# Designing a minibinder against a bacterial DUF4326 domain-containing protein

Target, a bacterial DUF4326 domain-containing protein: MPERVQLSREKGWRMPANTVKVDRTNKRLGNPYNVGSVDPVTGRTITPELAVTLFKFLWAQTAFRPVFAPLLAEIRGKNLACWCKRGEPCHADVLLELANAEPDA

Starting binder: SKKEERLVKKLIKEFKKIFEKPKKEGEKLPSSEKDKLKELYDNKVYKMIEKIFKKLGFNEEQIFAIYMWLKFVFQ

Every structure and outcome here comes from computation, not from measurement.

## The binder's helix 3 and nearby loops

The first variant is F58M+F72Y+Q75F. Loop residue Phe58 rests on target Phe57 and Gln61, Phe72 in helix 3 meets target Arg24, Lys27, Gly30 and Pro32, and terminal Gln75 grazes target Lys27. The modelled interaction gets weaker, so the starting design remains the parent. Tyr72 adds hydrogen bonds to the target backbone at Arg24 and Asn26, and Phe75 makes a backbone hydrogen bond with target Lys27, but helix 1 loses contacts. The new bonds may not repay that loss.

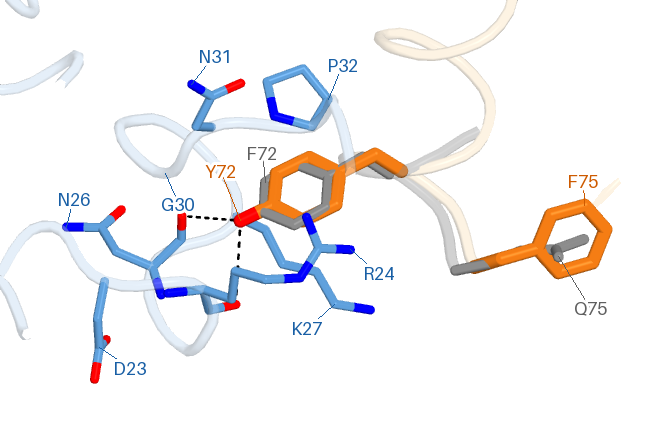
F72Y+Q75F near target Arg24, Asn26 and Lys27, with old side chains gray, new ones orange and target residues blue. The close-ups each come from a single predicted structure, whose polar contacts are dashed; only those that persist from model to model count as bonds in the text.

Q62E+M68I changes helix 3 residues touching target Phe57 and Tyr33, respectively. Computed binding is essentially unchanged, and the parent stays. Both contacts survive, and Ile68 also reaches target Pro32. Similar size at 62 and continued hydrophobicity at 68 probably suffice.

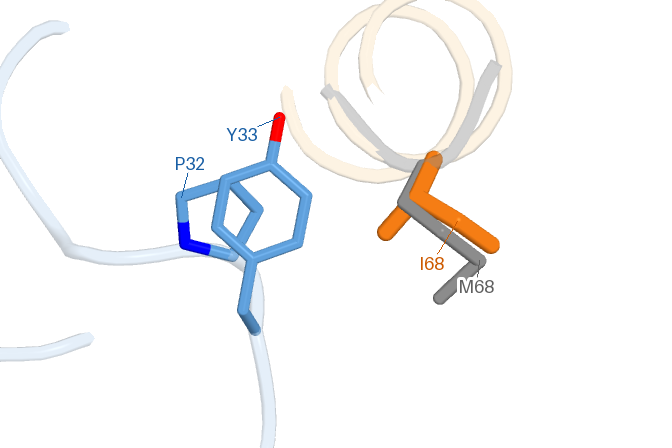
M68I beside target Pro32 and Tyr33.

## Helix 1 and the rest of the binding face

In E4N+I12S, the original Glu4 brushes target Ala63, and Ile12 lies against target Val67. This is a poorer predicted binder. Asn4 settles on target Ala63, but Ser12 has no steady partner, and binder Glu5 and Lys9 lose contacts. Small, polar serine probably covers this nonpolar patch poorly.

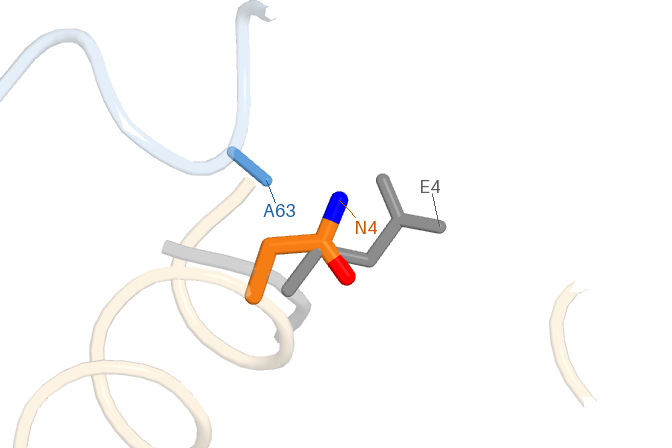
E4N beside target Ala63.

V8L+I66K+V73W replaces Val8, which touches target Ala63 and Phe64; Ile66, also on target Phe64; and Val73, just within reach of target Lys27. Computed binding goes down sharply, and no reliable pose emerges. Burying lysine's charge against an aromatic ring is a plausible cause, as is crowding by the larger side chains.

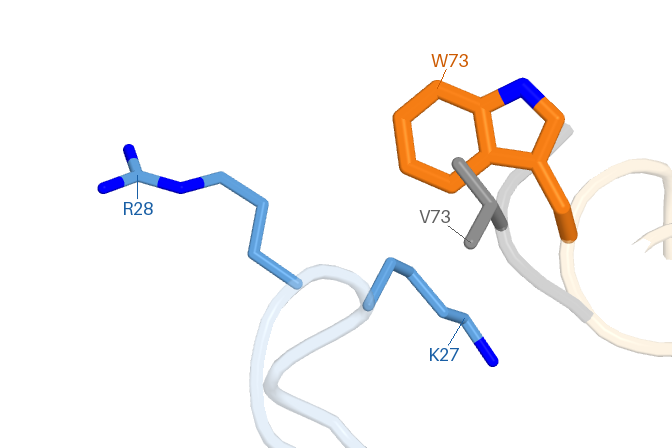
V73W near target Lys27 and Arg28, with the variant overlaid on the parent's pose.

Next comes E5F+E61Y. Glu5 lies against target Ala63 and Pro66, while Glu61 in helix 3 forms a salt bridge with target Arg44 and touches target Leu54. The modelled interaction gets weaker. Phe5 keeps only target Pro66, and Tyr61 moves to target Leu50. Binder Glu60 now pairs with the arginine, but this substitute bridge apparently cannot offset the changes.

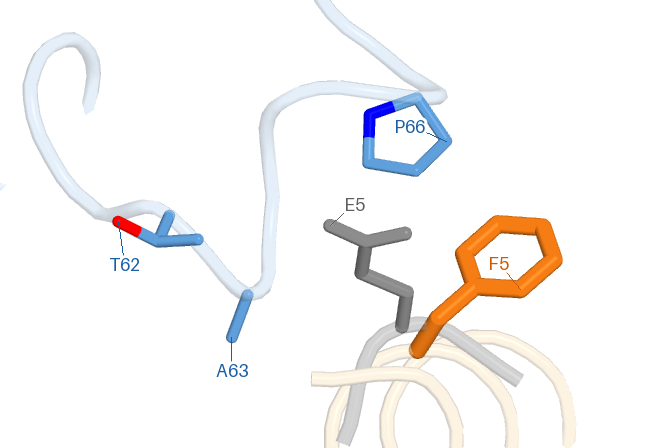
E5F near target Thr62, Ala63 and Pro66.

E5D+F53Q+F58P shortens the same Glu5 and removes the rings of Phe53, in helix 2, and Phe58 from target Phe64 and Phe57, respectively. The result is a far poorer predicted binder, with no dependable placement. Lost aromatic packing could be responsible, or proline could distort the loop.

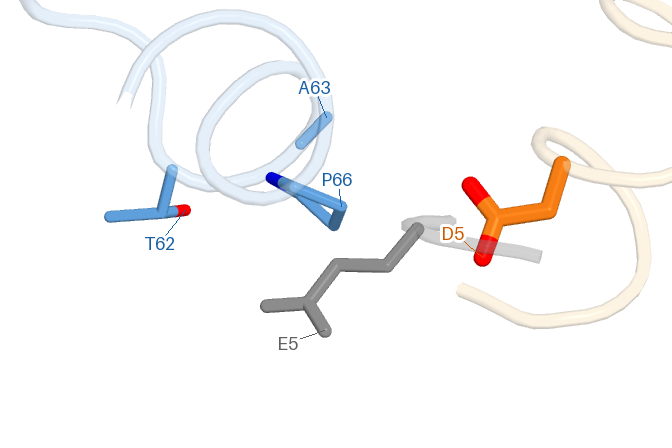
E5D near target Thr62, Ala63 and Pro66, with the variant overlaid on the parent's pose.

K9L+V73L acts at both ends of the binder, where Lys9 touches target Pro66 and Val73 skims target Lys27. Computed binding goes up, and this variant becomes the parent. Leu9 keeps the proline contact, Leu73 packs against the lysine, and binder Asn43, Tyr46 and Phe64 gain contacts at target Val41 or Thr42. Leucine favors helices and probably suits both proline's ring and lysine's hydrocarbon stem, though neither edit is tested alone.

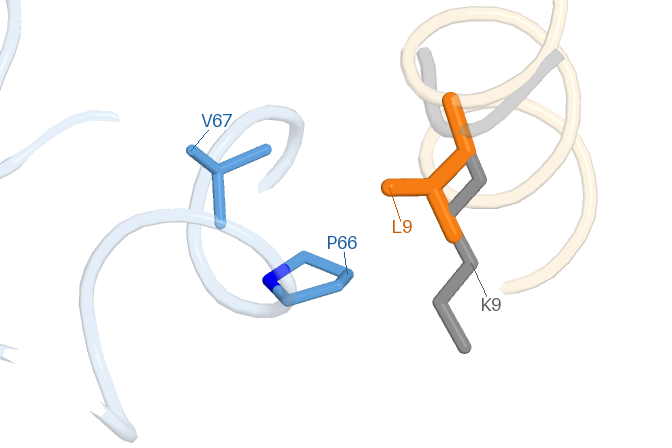
K9L beside target Pro66 and Val67.

## Charges and rings on helix 3

E61Q+L73D neutralizes the partner of target Arg44 and puts an acid where leucine meets target Lys27. The modelled interaction gets much weaker, leaving the pose uncertain. Glutamine cannot form a salt bridge, and aspartate, although opposite in charge to lysine, likely sacrifices packing and helix stability.

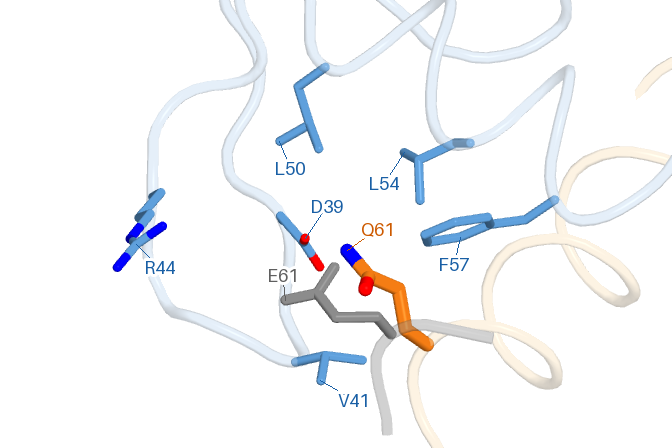
E61Q near target Arg44, Leu50 and Leu54.

F64H+W69Y+F72H exchanges the binder's central rings. In the parent, Phe64 contacts target Thr42, Arg44, Ile46 and Leu54; Trp69 spans target Pro32, Leu58, Phe64, Val67 and Phe68; and Phe72 occupies the target's Arg24–Pro32 loop. Computed binding goes down steeply. His64 shifts to hydrogen-bond with target Asp39, Tyr69 no longer reaches target Phe64 or Val67, and His72 loses target Gly30 and Asn31. Smaller, more polar rings seem to underfill these sites.

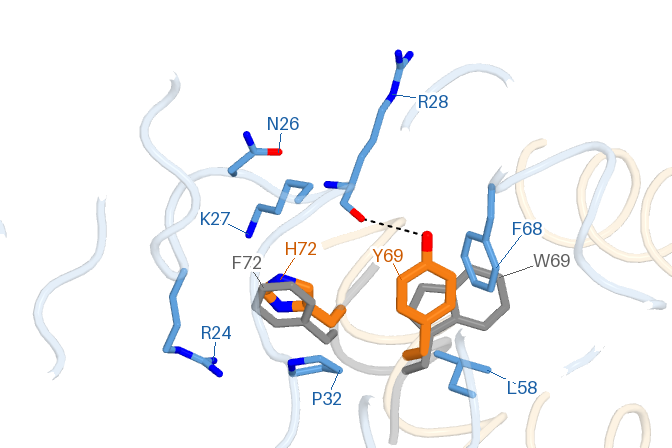
W69Y+F72H near target Arg24, Lys27, Pro32, Leu58 and Phe68.

## Helix 2 and the following loop

E39W+Y46S+F58T alters Glu39, at the fringe of target Pro40 and Val41; Tyr46, on target Val41 and Thr42; and Phe58, on target Phe57 and Gln61. It is a poorer predicted binder. None of the replacements holds a steady contact. Serine and threonine are probably too short to stand in for the rings.

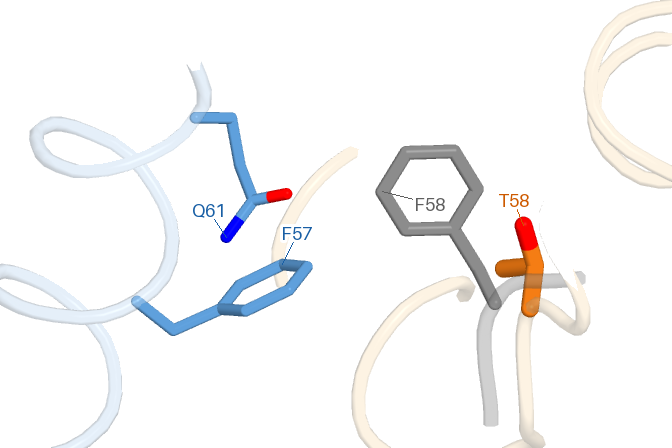
F58T near target Phe57 and Gln61.

E39F+N43K+F58Y revisits Glu39 and Phe58 and changes Asn43, which touches target Val41. The modelled interaction gets stronger, making this the new parent. Phe39 covers target Pro40 and Val41, Lys43 keeps the valine contact, and Tyr58 preserves the old ring's packing while hydrogen-bonding to target Gln61. Added nonpolar contact and a well-placed hydroxyl may both contribute.

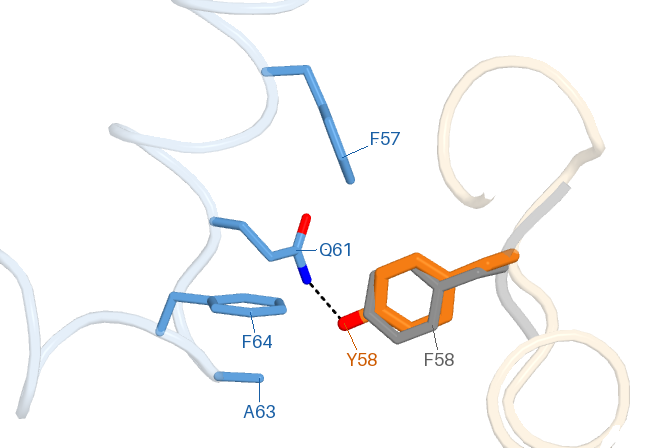
F58Y beside target Phe57 and Gln61.

## The start of helix 1

E5Q+D42L+Q62E changes Glu5 on target Ala63 and Pro66, Asp42 at the margin of target Val41, and Gln62 on target Phe57. Computed binding goes down. The contacts persist, and Gln5 even hydrogen-bonds to the backbone of target Thr62, so they do not explain the decline.

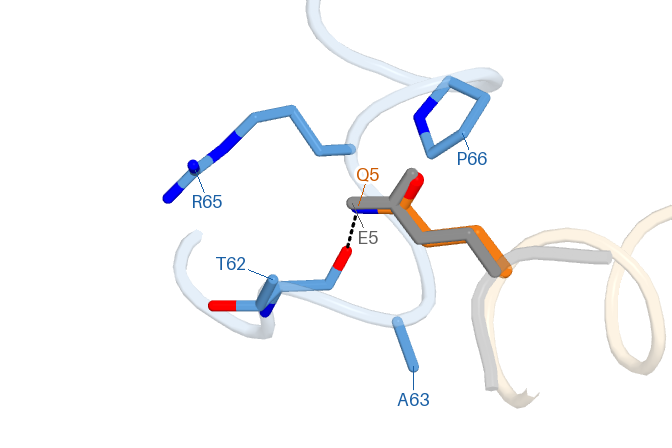
E5Q near target Thr62, Ala63 and Pro66.

E4K+E5Q removes neighboring acids, Glu4 barely reaching target Ala63 and Glu5 resting on it and target Pro66. The variant is a much poorer predicted binder. Gln5 repeats its hydrogen bond, Lys4 finds no stable partner, and binder Phe39, Tyr58 and Tyr67 lose interactions. Negative charge may help here, perhaps by stabilizing the helix's N-terminal end.

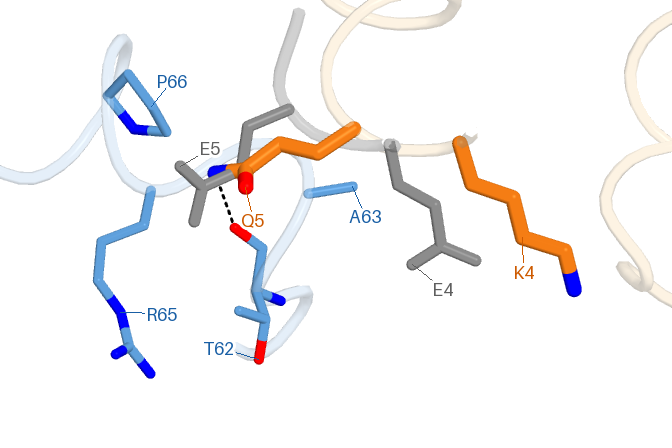
E4K+E5Q near target Thr62, Ala63, Arg65 and Pro66.

## Packing along helix 3

Q62M+F72Y replaces the glutamine on target Phe57 and the phenylalanine in the target's Arg24–Pro32 loop. The modelled interaction gets weaker. Met62 extends to target Leu58 and Gln61, and Tyr72 again bonds to the target backbone, but binder Tyr58 loses its hydrogen bond and, like binder Ala65, its contact with target Phe57. Methionine may be crowding its neighbors.

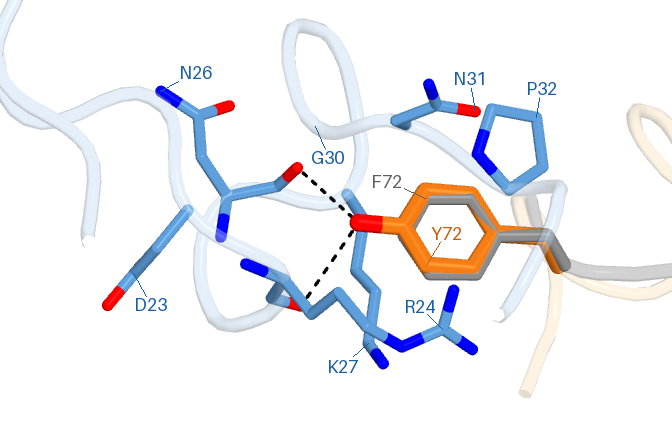
F72Y near target Arg24, Asn26, Lys27 and Pro32.

W69V+F72Y pairs that tyrosine with removal of the tryptophan lying between target Pro32, Leu58, Phe64, Val67 and Phe68. Computed binding goes down a long way. The pose shifts: Val69 touches target Phe57 and Leu58, Tyr72 moves to target Pro32 and Leu58, and helix 1 loses contacts. Earlier F72Y variants stayed in place, which points to the missing tryptophan.

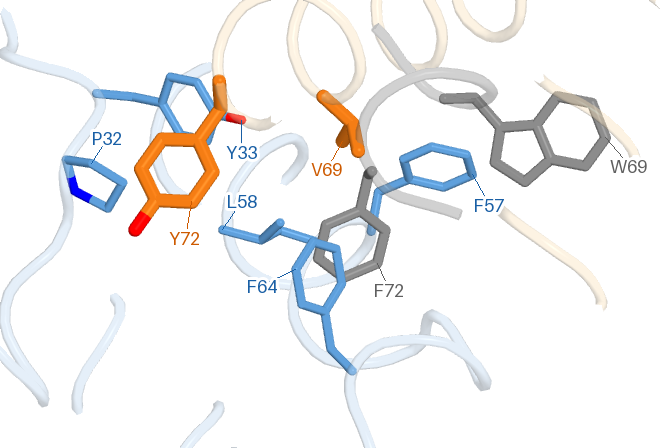
W69V+F72Y near target Pro32, Phe57 and Leu58, with the parent overlaid on the variant's pose.

F53R+A65P changes Phe53, on target Phe64, and Ala65, which touches target Tyr33, Leu54 and Phe57 and makes a backbone hydrogen bond with the tyrosine. The modelled interaction holds about level, and the parent is kept. Arg53 has no lasting contact, while Pro65 retains target Tyr33 and Leu54 without the bond. Binder Tyr58 now reaches target Phe64, possibly compensating.

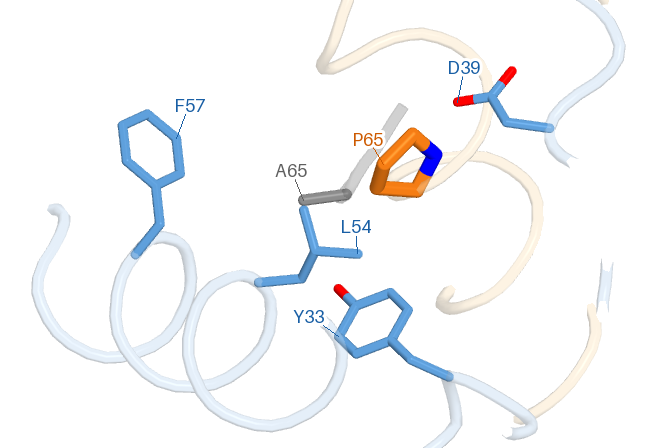
A65P near target Tyr33, Leu54 and Phe57.

E61S+F64L removes the salt bridge to target Arg44 and the ring against target Thr42, Arg44, Ile46 and Leu54. This makes a poorer predicted binder. Ser61 has no steady partner, Leu64 only grazes target Asp39, and binder Tyr67 and Met68 lose that aspartate. Both replacements appear too small to bridge the gap.

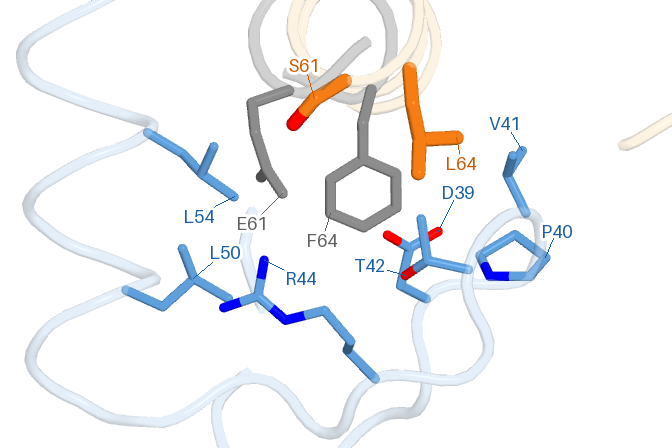
E61S+F64L near target Asp39, Thr42, Arg44 and Leu54.

## What the target wants

The best design carries K9L+V73L and E39F+N43K+F58Y. It is a far better predicted binder than the starting design, with a confidently modelled interface.

Final binder: SKKEERLVLKLIKEFKKIFEKPKKEGEKLPSSEKDKLKFLYDKKVYKMIEKIFKKLGYNEEQIFAIYMWLKFLFQ

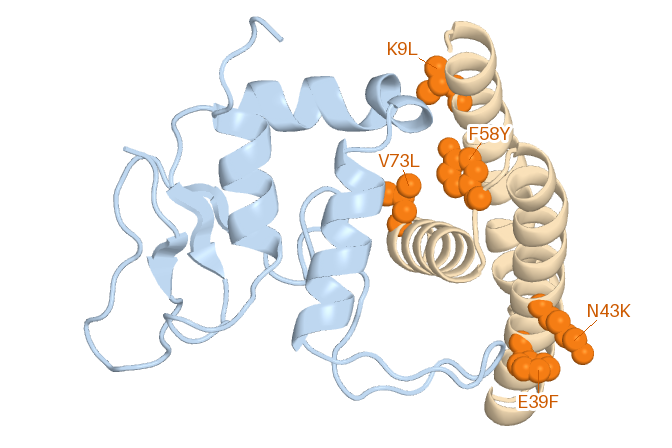
The final complex, with the target pale blue, the binder pale orange and side chains differing from the start as orange spheres.

The predictions favor an interface carried by helix 3: tryptophan at 69 in the hydrophobic patch around target Leu58 and Phe64, phenylalanine at 64 against target Ile46 and Leu54, phenylalanine at 72 by target Pro32, and glutamate at 61 facing target Arg44. Binder Tyr67 and Lys71 complement target Asp39.

Around this core, they favor leucines at binder positions 9 and 73, aromatic rings at 39 and 46 over the target's Pro40–Thr42 stretch, and tyrosine at 58 beside target Phe57 and Gln61. Binder positions 53, 65 and 68 appear more tolerant.

The changes to avoid are shrinking the central rings or making them more polar, removing the acids at binder positions 4, 5 and 61, and putting charge at 66 or 73. Extra hydrogen bonds, as from Gln5 or Tyr72, do not by themselves ensure stronger predicted binding. Because every variant combines edits, these preferences for single positions remain inferences.